User: The target is a polymer-forming cytoskeletal protein from Pseudomonadota: MSDTPRRRHADRISGSPTFIGDGTTLNGNLDCQGDLVVGGKVVGDCSVCGVVTLSEGGRWEGKLEANNAILAGEVEGTVLIREKLEIRKTARIKGTVQARVIAVAEGAVIDGEMAVTSGAPVVEYQEKRRS

The starting antibody Fv, numbered sequentially along each chain, is: VH: EVQLVESGGGLVQPGRSLRLSCAASGFTFSESTMHWVRQVPGKGLEWVSGIYSRTGSKGYVKSVKGRFTISRDNAKNSLYLQMNSLRAEDTALYYCVKTKSDFKRNSFSTSWGQGTLVTVSS VL: DIQMTQSPSTLSASVGDRVTITCRASQSIFLFLAWYQQKPGKAPKFLIYKGSNLARGTPSRFSGSGDGTEFSLTISSLQPDDFATYYCLESLNWPSTFGQGTKVEIK

Co-folded model of the target and the binder:
């Protein structure tokens, strides 16, 4: 009777992301134990235990540390990901990037250096075209 | 064969200006990050400035920011350093440096010119 | 700006010795450290990138290690061609910073 979406509801409550919406500017350092979604602008250093998503239109200036990340916006600074990093075709990155595994979509622009700590090559792929 | 040939060095008085050039050949210049590195004779190396290949974004060491301007002309395979308001401490041998990363192979290479000497003294 | 401190400043060694040079960063530079060799009157020669990767043409007796703030360059059996000054370079973000150099002298 009660086994329908209770686990999903509990996951949403306990694992709901922190969201910094479009039109918001945060100046300062951020420690986030869960997931972080950035549609606005962050200026500072952040440490995130979970997944960071930088949306298209989002901007980050400073040092970004996280377990996993998906970058579609703009970054100026240092990106340090413990596990998996995906760089989408709209991403524009100035600075350095380090992750255990890095996937880069065709169309992304990276000015700086990348280091893959697993020793594997950077994975390049094509995103489907938007209509 | 990669060749980087610097020119434009010389003796100048403090407060004056000088423009360094670096002629590049033997590689795809437009795809390489370029730098200026200087060395006071008998002393260590100092990174001075860099310019990325893709966006043309630039960087400078603090002591030259606002006085020096790095630029590149990809049609002429040339790198430049405009040095204004020169000081005695800018006296050094200036190297043109190319760097290239290959992300797919996780590799990195550099090439250096022979340098051009700039002496700033009264 | 990141400060890079090399040690020792000068090192006297004999052919066949194992030589270790260290480089310390004032803050973490992760893996973004290179090593260069320079002989008098010559441009620096690229040896090692990203802490431990040998550049093309670097003899296998050279090795690099470390990450974060502590890095080492080791020459397993010093050869006559290895007497030179060695520099580390951090390349995390611009401006980049060289260490002050370590002169390896024959004795």
């Amino acid at each position: 009777m009660s086994d329908t979406p209770r686990r999903r509801h509990a996951d949403r409550i306990s694992g709901s992301p922190t969201f910094i919406g479009d039109g918001t500017t945060l100046n300062g350092n951020l420690d986030c134990q869960g997931d972080l979604v950035v549609g606005g602008k962050v200026v500072g250093d952040c440490s995130v235990c979970g997944v960071v998503t930088l949306s298209e239109g989002g901007r980050w200036e400073g040092k970004l540390e996280a377990n996993n990340a998906i970058l579609a916006g703009e970054v100026e600074g240092t990106v340090l990901i413990r596990e998996k990093l995906e760089i989408r075709k709209t991403a524009r990155i100035k600075g350095t990037v380090q992750a255990r595994v890095i996937a880069v979509a065709e169309g992304a622009v990276i000015d700086g250096e990348m280091a893959v700590t697993s020793g594997a090559p950077v994975v390049e792929y094509q995103e489907k075209r938007r209509s | 064969e990669v060749q980087l040939v610097e020119s434009g060095g010389g003796l100048v008085q403090p407060g004056r200006s000088l423009r360094l050039s670096c002629a590049a050949s033997g590689f795809t210049f437009s795809e390489s990050t370029m730098h200026w590195v200087r060395q006071v004779p008998g002393k260590g190396l100092e990174w001075v400035s860099g310019i990325y290949s893709r966006t043309g974004s630039k960087g400078y060491v603090k002591s030259v920011k606002g006085r020096f301007t790095i630029s590149r002309d990809n049609a002429k395979n040339s790198l430049y350093l405009q040095m204004n308001s020169l000081r005695a401490e800018d006296t050094a041998l200036y190297y043109c440096v190319k760097t290239k990363s290959d992300f797919k192979r996780n590799s990195f290479s550099t090439s250096w010119g022979q340098g051009t000497l700039v002496t700033v003294s009264s | 700006d990141i400060q890079m401190t090399q040690s020792p400043s000068t090192l006297s060694a004999s052919v066949g010795d194992r030589v270790t040079i260290t480089c310390r960063a004032s803050q973490s530079i992760f893996l973004f450290l290179a090593w260069y060799q320079q002989k008098p009157g010559k441009a620096p020669k690229f040896l090692i990138y990203k802490g431990s990767n040998l550049a093309r043409g670097t003899p296998s007796r050279f090795s690099g290690s470390g990450d974060g703030t502590e890095f080492s360059l080791t020459i397993s059996s010093l050869q006559p061609d290895d007497f030179a000054t060695y520099y580390c370079l951090e390349s995390l973000n611009w401006p980049s910073t060289f260490g002050q150099g370590t002169k390896v002298e024959i004795k």

Advisor: All structures and effects here are computed rather than measured, with each outcome resting on how a structure prediction model scores the interface.

User: What happens with heavy F108Y, light S91L and light L92S?

Advisor: Heavy F108 rests against target E113, light S91 grazes target T96 and E113, and light L92 lies against T96 with a backbone hydrogen bond. The mutant is predicted to weaken binding, so the starting design remains the current lead. It cannot be placed reliably on the target, leaving the cause unclear.

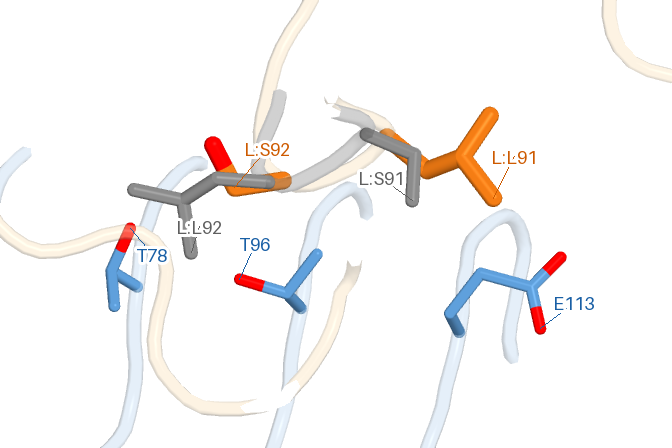
Light L92S and S91L are shown near target T78, T96 and E113, with old side chains gray, new ones orange and target residues blue. Throughout, dashed lines are the polar contacts of just the one model drawn; the description keeps to bonds found in a majority of the models.

User: How about heavy Y52D with light F30P and K50R?

Advisor: Heavy Y52 covers target D111 and G112, light F30 touches target L80, and light K50 hydrogen-bonds to the backbone of target M114. This combination is expected to reduce affinity sharply and is dropped. No dependable binding mode emerges, though an aspartate beside D111 could plausibly be repelled.

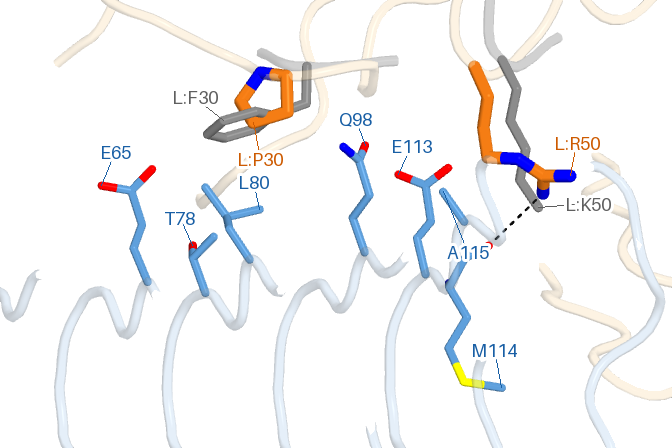
Light K50R and F30P are shown with target L80, Q98, E113 and M114.

User: What do heavy S101F and light S91R do?

Advisor: Both serines only brush the target, heavy S101 at E113 and light S91 at T96 and E113. The pair is predicted to strengthen binding and becomes the current lead. Heavy F101 lies against E113 and M114, while light R91 forms a salt bridge with E113. Heavy S57 gains a hydrogen bond to target E76, although heavy T55 loses its own to D111. The longer side chains probably fill unused space and complement the glutamate's charge, but their shares cannot be separated.

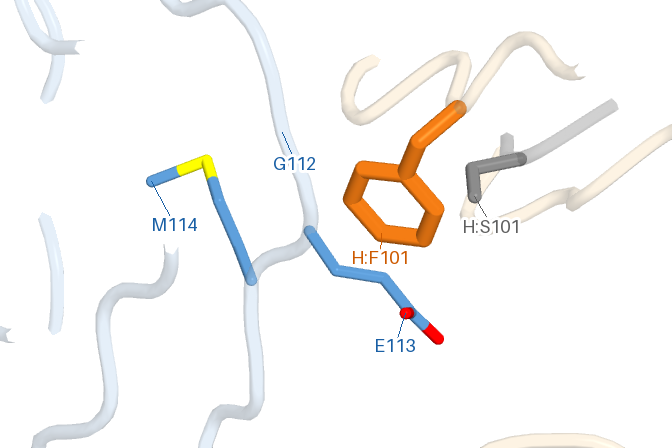
Heavy S101F is shown beside target G112, E113 and M114.

User: And adding heavy N106Q, heavy F108L and light F30G?

Advisor: Heavy N106 has no stable contact, heavy F108 meets target E113, and light F30 meets target L80. The set is computed to be favorable and is carried forward as the current lead. Heavy Q106 reaches M114, heavy L108 stays against E113, and light G30 just skims Q98. Light F32 now also touches target V97 and M114, and heavy T55 regains its bond to D111. Removing two bulky rings may let the neighboring loops settle closer.

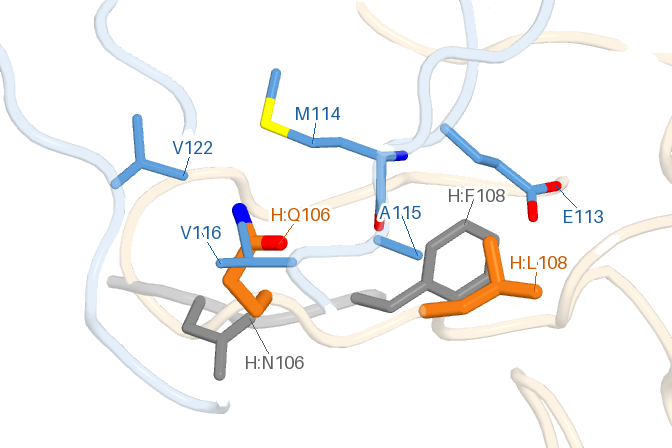
Heavy N106Q and F108L are shown near target E113, M114 and V122.

User: What follows from light F32M and L92Q?

Advisor: Light F32 spans target T96 to Q98 and E113 to A115, while light L92 touches T78 and has a backbone bond to T96. The mutant is predicted to destabilize the complex greatly, so the lead stands. Light Q92 keeps the leucine's contacts, but light M32 misses V97 and A115. A flexible methionine probably covers these strands less well than a flat ring.

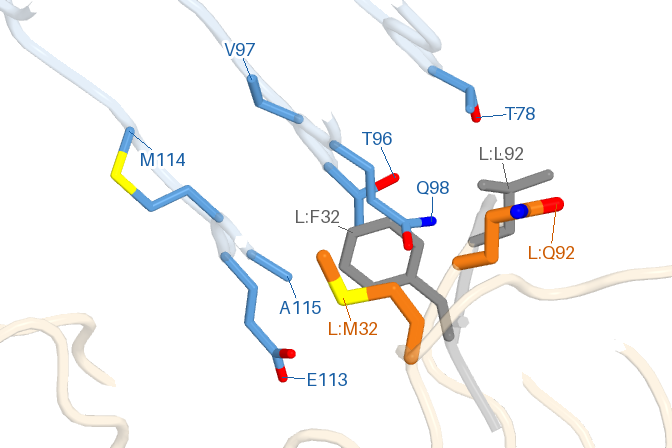
Light F32M and L92Q are shown with target T78, T96, V97 and A115.

User: How do heavy L108V and light K50G fare?

Advisor: Heavy L108 sits against target E113, and light K50 against target A115. The mutant is inferior by the score and is set aside. Heavy V108 still meets E113, but light G50 leaves A115 and scarcely reaches E113, and heavy Q106 loses M114. Shortening both side chains likely leaves this patch less covered.

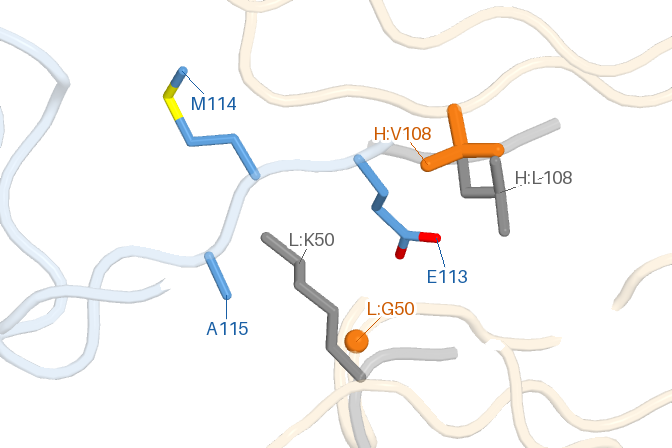
Light K50G and heavy L108V are shown with target E113, M114 and A115.

User: What about heavy Y52L, light S28D and light F32W?

Advisor: Heavy Y52 contacts target K94 and D111 and hydrogen-bonds to the G95 backbone. Light S28 has a backbone bond to target K63, and light F32 covers the patch around T96 and E113. A large loss of affinity is expected, and the lead is unchanged. The binding geometry is uncertain, but leucine lacks tyrosine's hydroxyl, and tryptophan may be too large for the site.

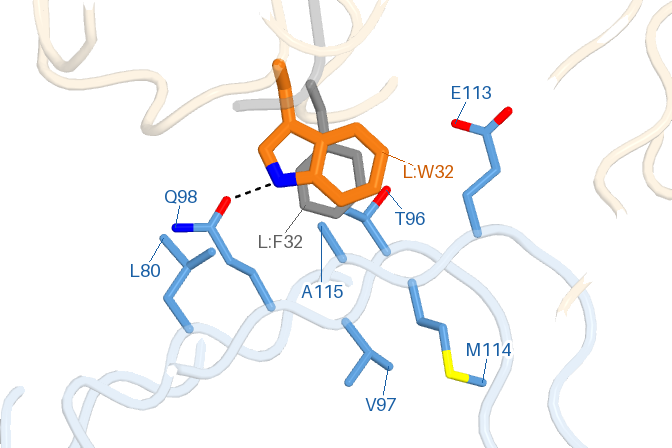
Light F32W is shown among target T96, Q98, E113 and A115.

User: What is the effect of heavy T55V with light S28T and L92E?

Advisor: Heavy T55 touches target K94 and hydrogen-bonds to D111, light S28 bonds to target K63, and light L92 meets T78 and T96. Together the substitutions are computed to be unfavorable and are not kept. Light T28 retains its backbone bond, and light E92 adds a salt bridge to K63 and hydrogen bonds to T78. Heavy V55, lacking a hydroxyl, loses D111 and hardly reaches K94. That loss, or the cost of stripping water from a glutamate, may outweigh the new bonds.

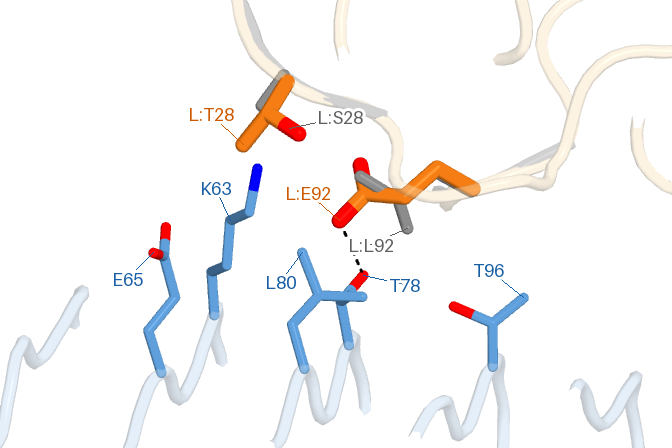
Light L92E and S28T are shown with target K63, T78 and T96.

User: And light S28D, F32L and N93L together?

Advisor: Light S28 bonds to target K63, light F32 lies across the T96 and E113 strands, and light N93 grazes T78. Binding is predicted to weaken substantially, so the lead stays. The model finds no trustworthy arrangement, and losing the broad ring at light 32 is one possible cause.

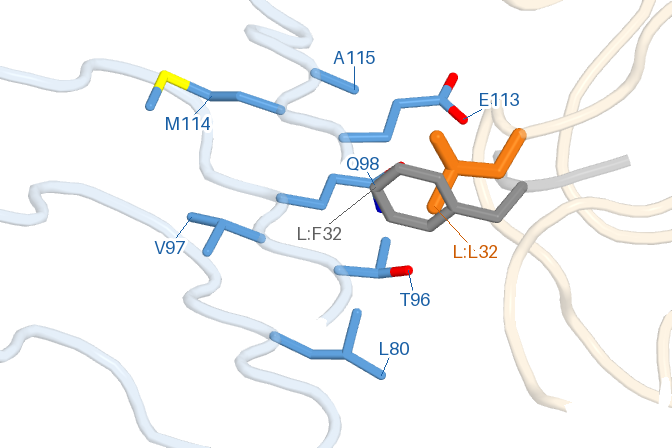
Light F32L is shown with target T96, V97, Q98 and M114.

User: What comes of heavy Y52S with light R91E and L92P?

Advisor: Heavy Y52 engages target K94, G95 and D111, light R91 pairs with target E113, and light L92 meets T78 and T96. This mutant is far inferior by the score and is discarded. Its placement is unresolved, but chemistry suggests that glutamate would repel E113, serine would leave a gap, and proline could disturb the backbone bond to T96.

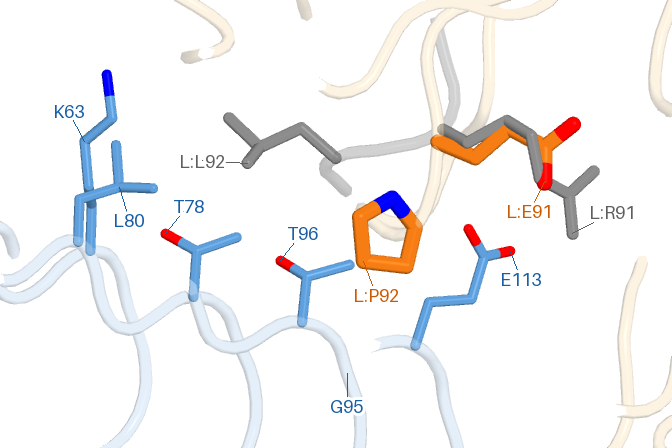
Light L92P and R91E, laid onto the earlier design's pose, are shown near target T78, T96 and E113.

User: How about heavy S57Y, heavy L108H and light G30E?

Advisor: Heavy S57 hydrogen-bonds to target E76 and touches K94, heavy L108 meets E113, and light G30 skims Q98. The set is expected to reduce affinity and is not adopted. Heavy Y57 and H108 keep those partners. Light E30 reaches L80 and bonds to Q98, but sits near the like-charged target E65. Light L31 loses its backbone bond to Q98 and light F32 loses V97, so repulsion or crowding may be shifting this loop.

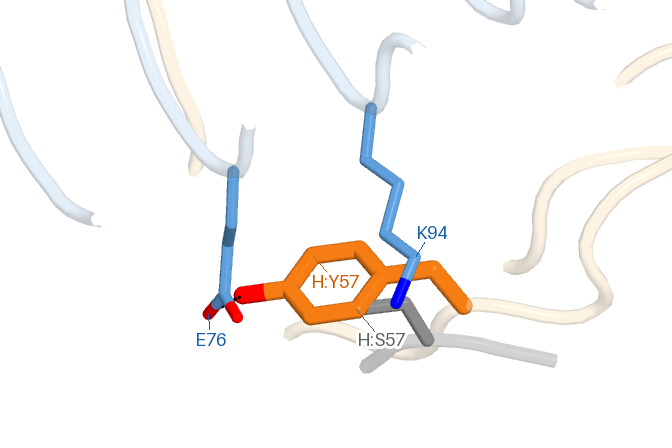
Heavy S57Y is shown beside target E76 and K94.

User: What do heavy F103H, light L31N and light F32L change?

Advisor: Heavy F103 contacts target I110 and M114. Light L31 touches target A115 and has a backbone bond to Q98, beside the patch under light F32. The complex is predicted to be strongly destabilized, and the lead holds. Heavy H103 bonds to the M114 backbone but leaves I110, light N31 bonds to Q98 but leaves A115, and light L32 keeps only T96 and Q98. The polar bonds apparently cannot replace the lost nonpolar contact.

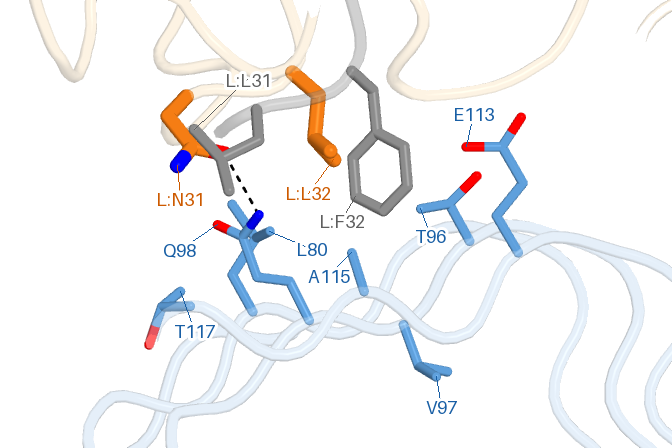
Light F32L and L31N are shown with target T96, Q98 and A115.

User: And heavy Y52A with light G30S and F32Y?

Advisor: Heavy Y52 lies by target K94, G95 and D111, light G30 is just within reach of Q98, and light F32 bridges the T96 and E113 strands. The result is computed to be highly unfavorable, leaving the lead in place. No reliable complex is modelled. Alanine removes the heavy-chain ring, which may be cause enough, so the effect of the added hydroxyl at light 32 is unknown.

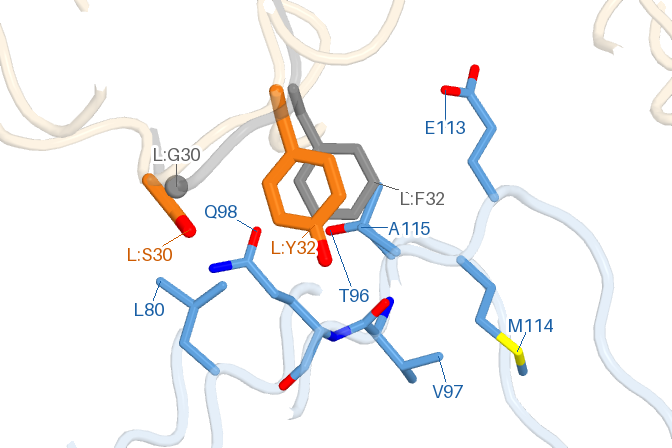
Light F32Y and G30S, overlaid on the earlier design's pose, are shown with target T96, Q98 and M114.

User: What happens with heavy T55V, light G30D and light R91E?

Advisor: Heavy T55 bonds to target D111, light G30 brushes Q98, and light R91 forms the salt bridge with E113. Affinity is expected to fall steeply, so none is retained. The docking is uncertain, but the mutant removes partners for both of these acidic target residues and adds negative charge, a likely mismatch.

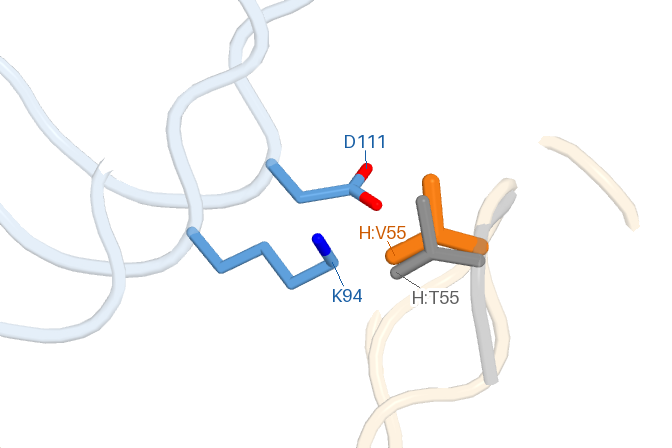
Heavy T55V, placed on the earlier design's pose, is shown with target K94 and D111.

User: What about heavy S53N with light G30N and F32N?

Advisor: Heavy S53 hydrogen-bonds to target D111, light G30 lightly meets Q98, and light F32 covers the T96 and E113 strands. The prediction is for much weaker binding, and the lead is kept. With no credible binding mode, the reason is tentative, but a small polar asparagine seems a poor replacement for the phenylalanine's broad face.

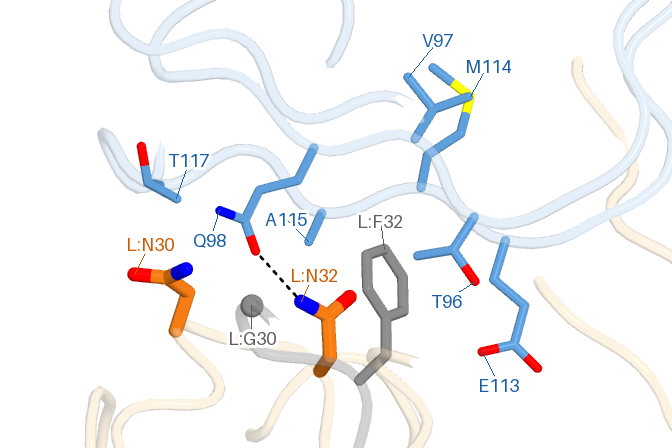
Light F32N and G30N are shown near target T96, Q98 and A115.

User: How do heavy R54K, heavy F103I and light L92F fare?

Advisor: Heavy R54 lies against target D111 with a backbone bond, heavy F103 touches I110 and M114, and light L92 meets T78 and T96. The mutant is predicted to stabilize the complex and becomes the current lead. Heavy K54 keeps D111, adds V109 and bonds to the I110 backbone, while heavy I103 retains only I110. Light F92 preserves the T96 bond and spreads across K63, T78 and L80. Wider coverage at both sites probably helps, though no substitution is tested alone.

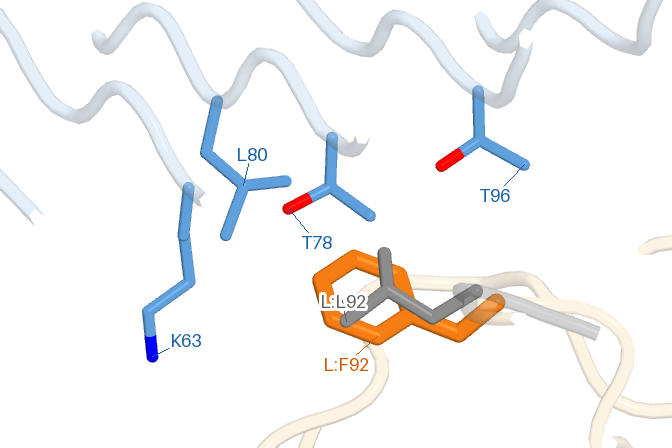
Light L92F is shown against target K63, T78, L80 and T96.

User: Which design is best overall?

Advisor: That last mutant, which is far superior to the start by the score and has a confidently predicted interface. It carries heavy R54K, S101F, F103I, N106Q and F108L, plus light F30G, S91R and L92F.

Its sequence is: VH: EVQLVESGGGLVQPGRSLRLSCAASGFTFSESTMHWVRQVPGKGLEWVSGIYSKTGSKGYVKSVKGRFTISRDNAKNSLYLQMNSLRAEDTALYYCVKTKFDIKRQSLSTSWGQGTLVTVSS VL: DIQMTQSPSTLSASVGDRVTITCRASQSIGLFLAWYQQKPGKAPKFLIYKGSNLARGTPSRFSGSGDGTEFSLTISSLQPDDFATYYCLERFNWPSTFGQGTKVEIK

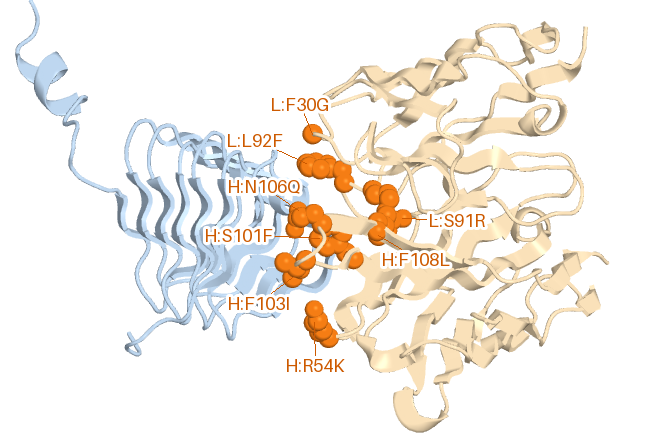
The whole final complex is shown with the target pale blue, the binder pale orange and side chains that differ from the start as orange spheres.

User: What does this target want from a binder?

Advisor: The predictions favor aromatic cover over its strands and suitable partners for its acidic residues. Light F32 spans target T96 to Q98 and E113 to A115, and heavy Y52 lies against K94 and D111. Every mutant replacing either is predicted to bind far more weakly, though always with other substitutions present.

Target E113 is best matched by a positive charge at light 91, with heavy F101 and L108 alongside. Target D111 suits hydrogen-bonding groups from heavy S53, K54 and T55. Nonpolar side chains fit at light 92, over T78 and L80, at light 31, by A115, and at heavy 103, by I110. Glycine appears to suit light 30.

The predictions argue against acidic residues near target E113, D111 or E65, against removing the hydroxyl of heavy T55, and against trading nonpolar coverage for extra polar bonds.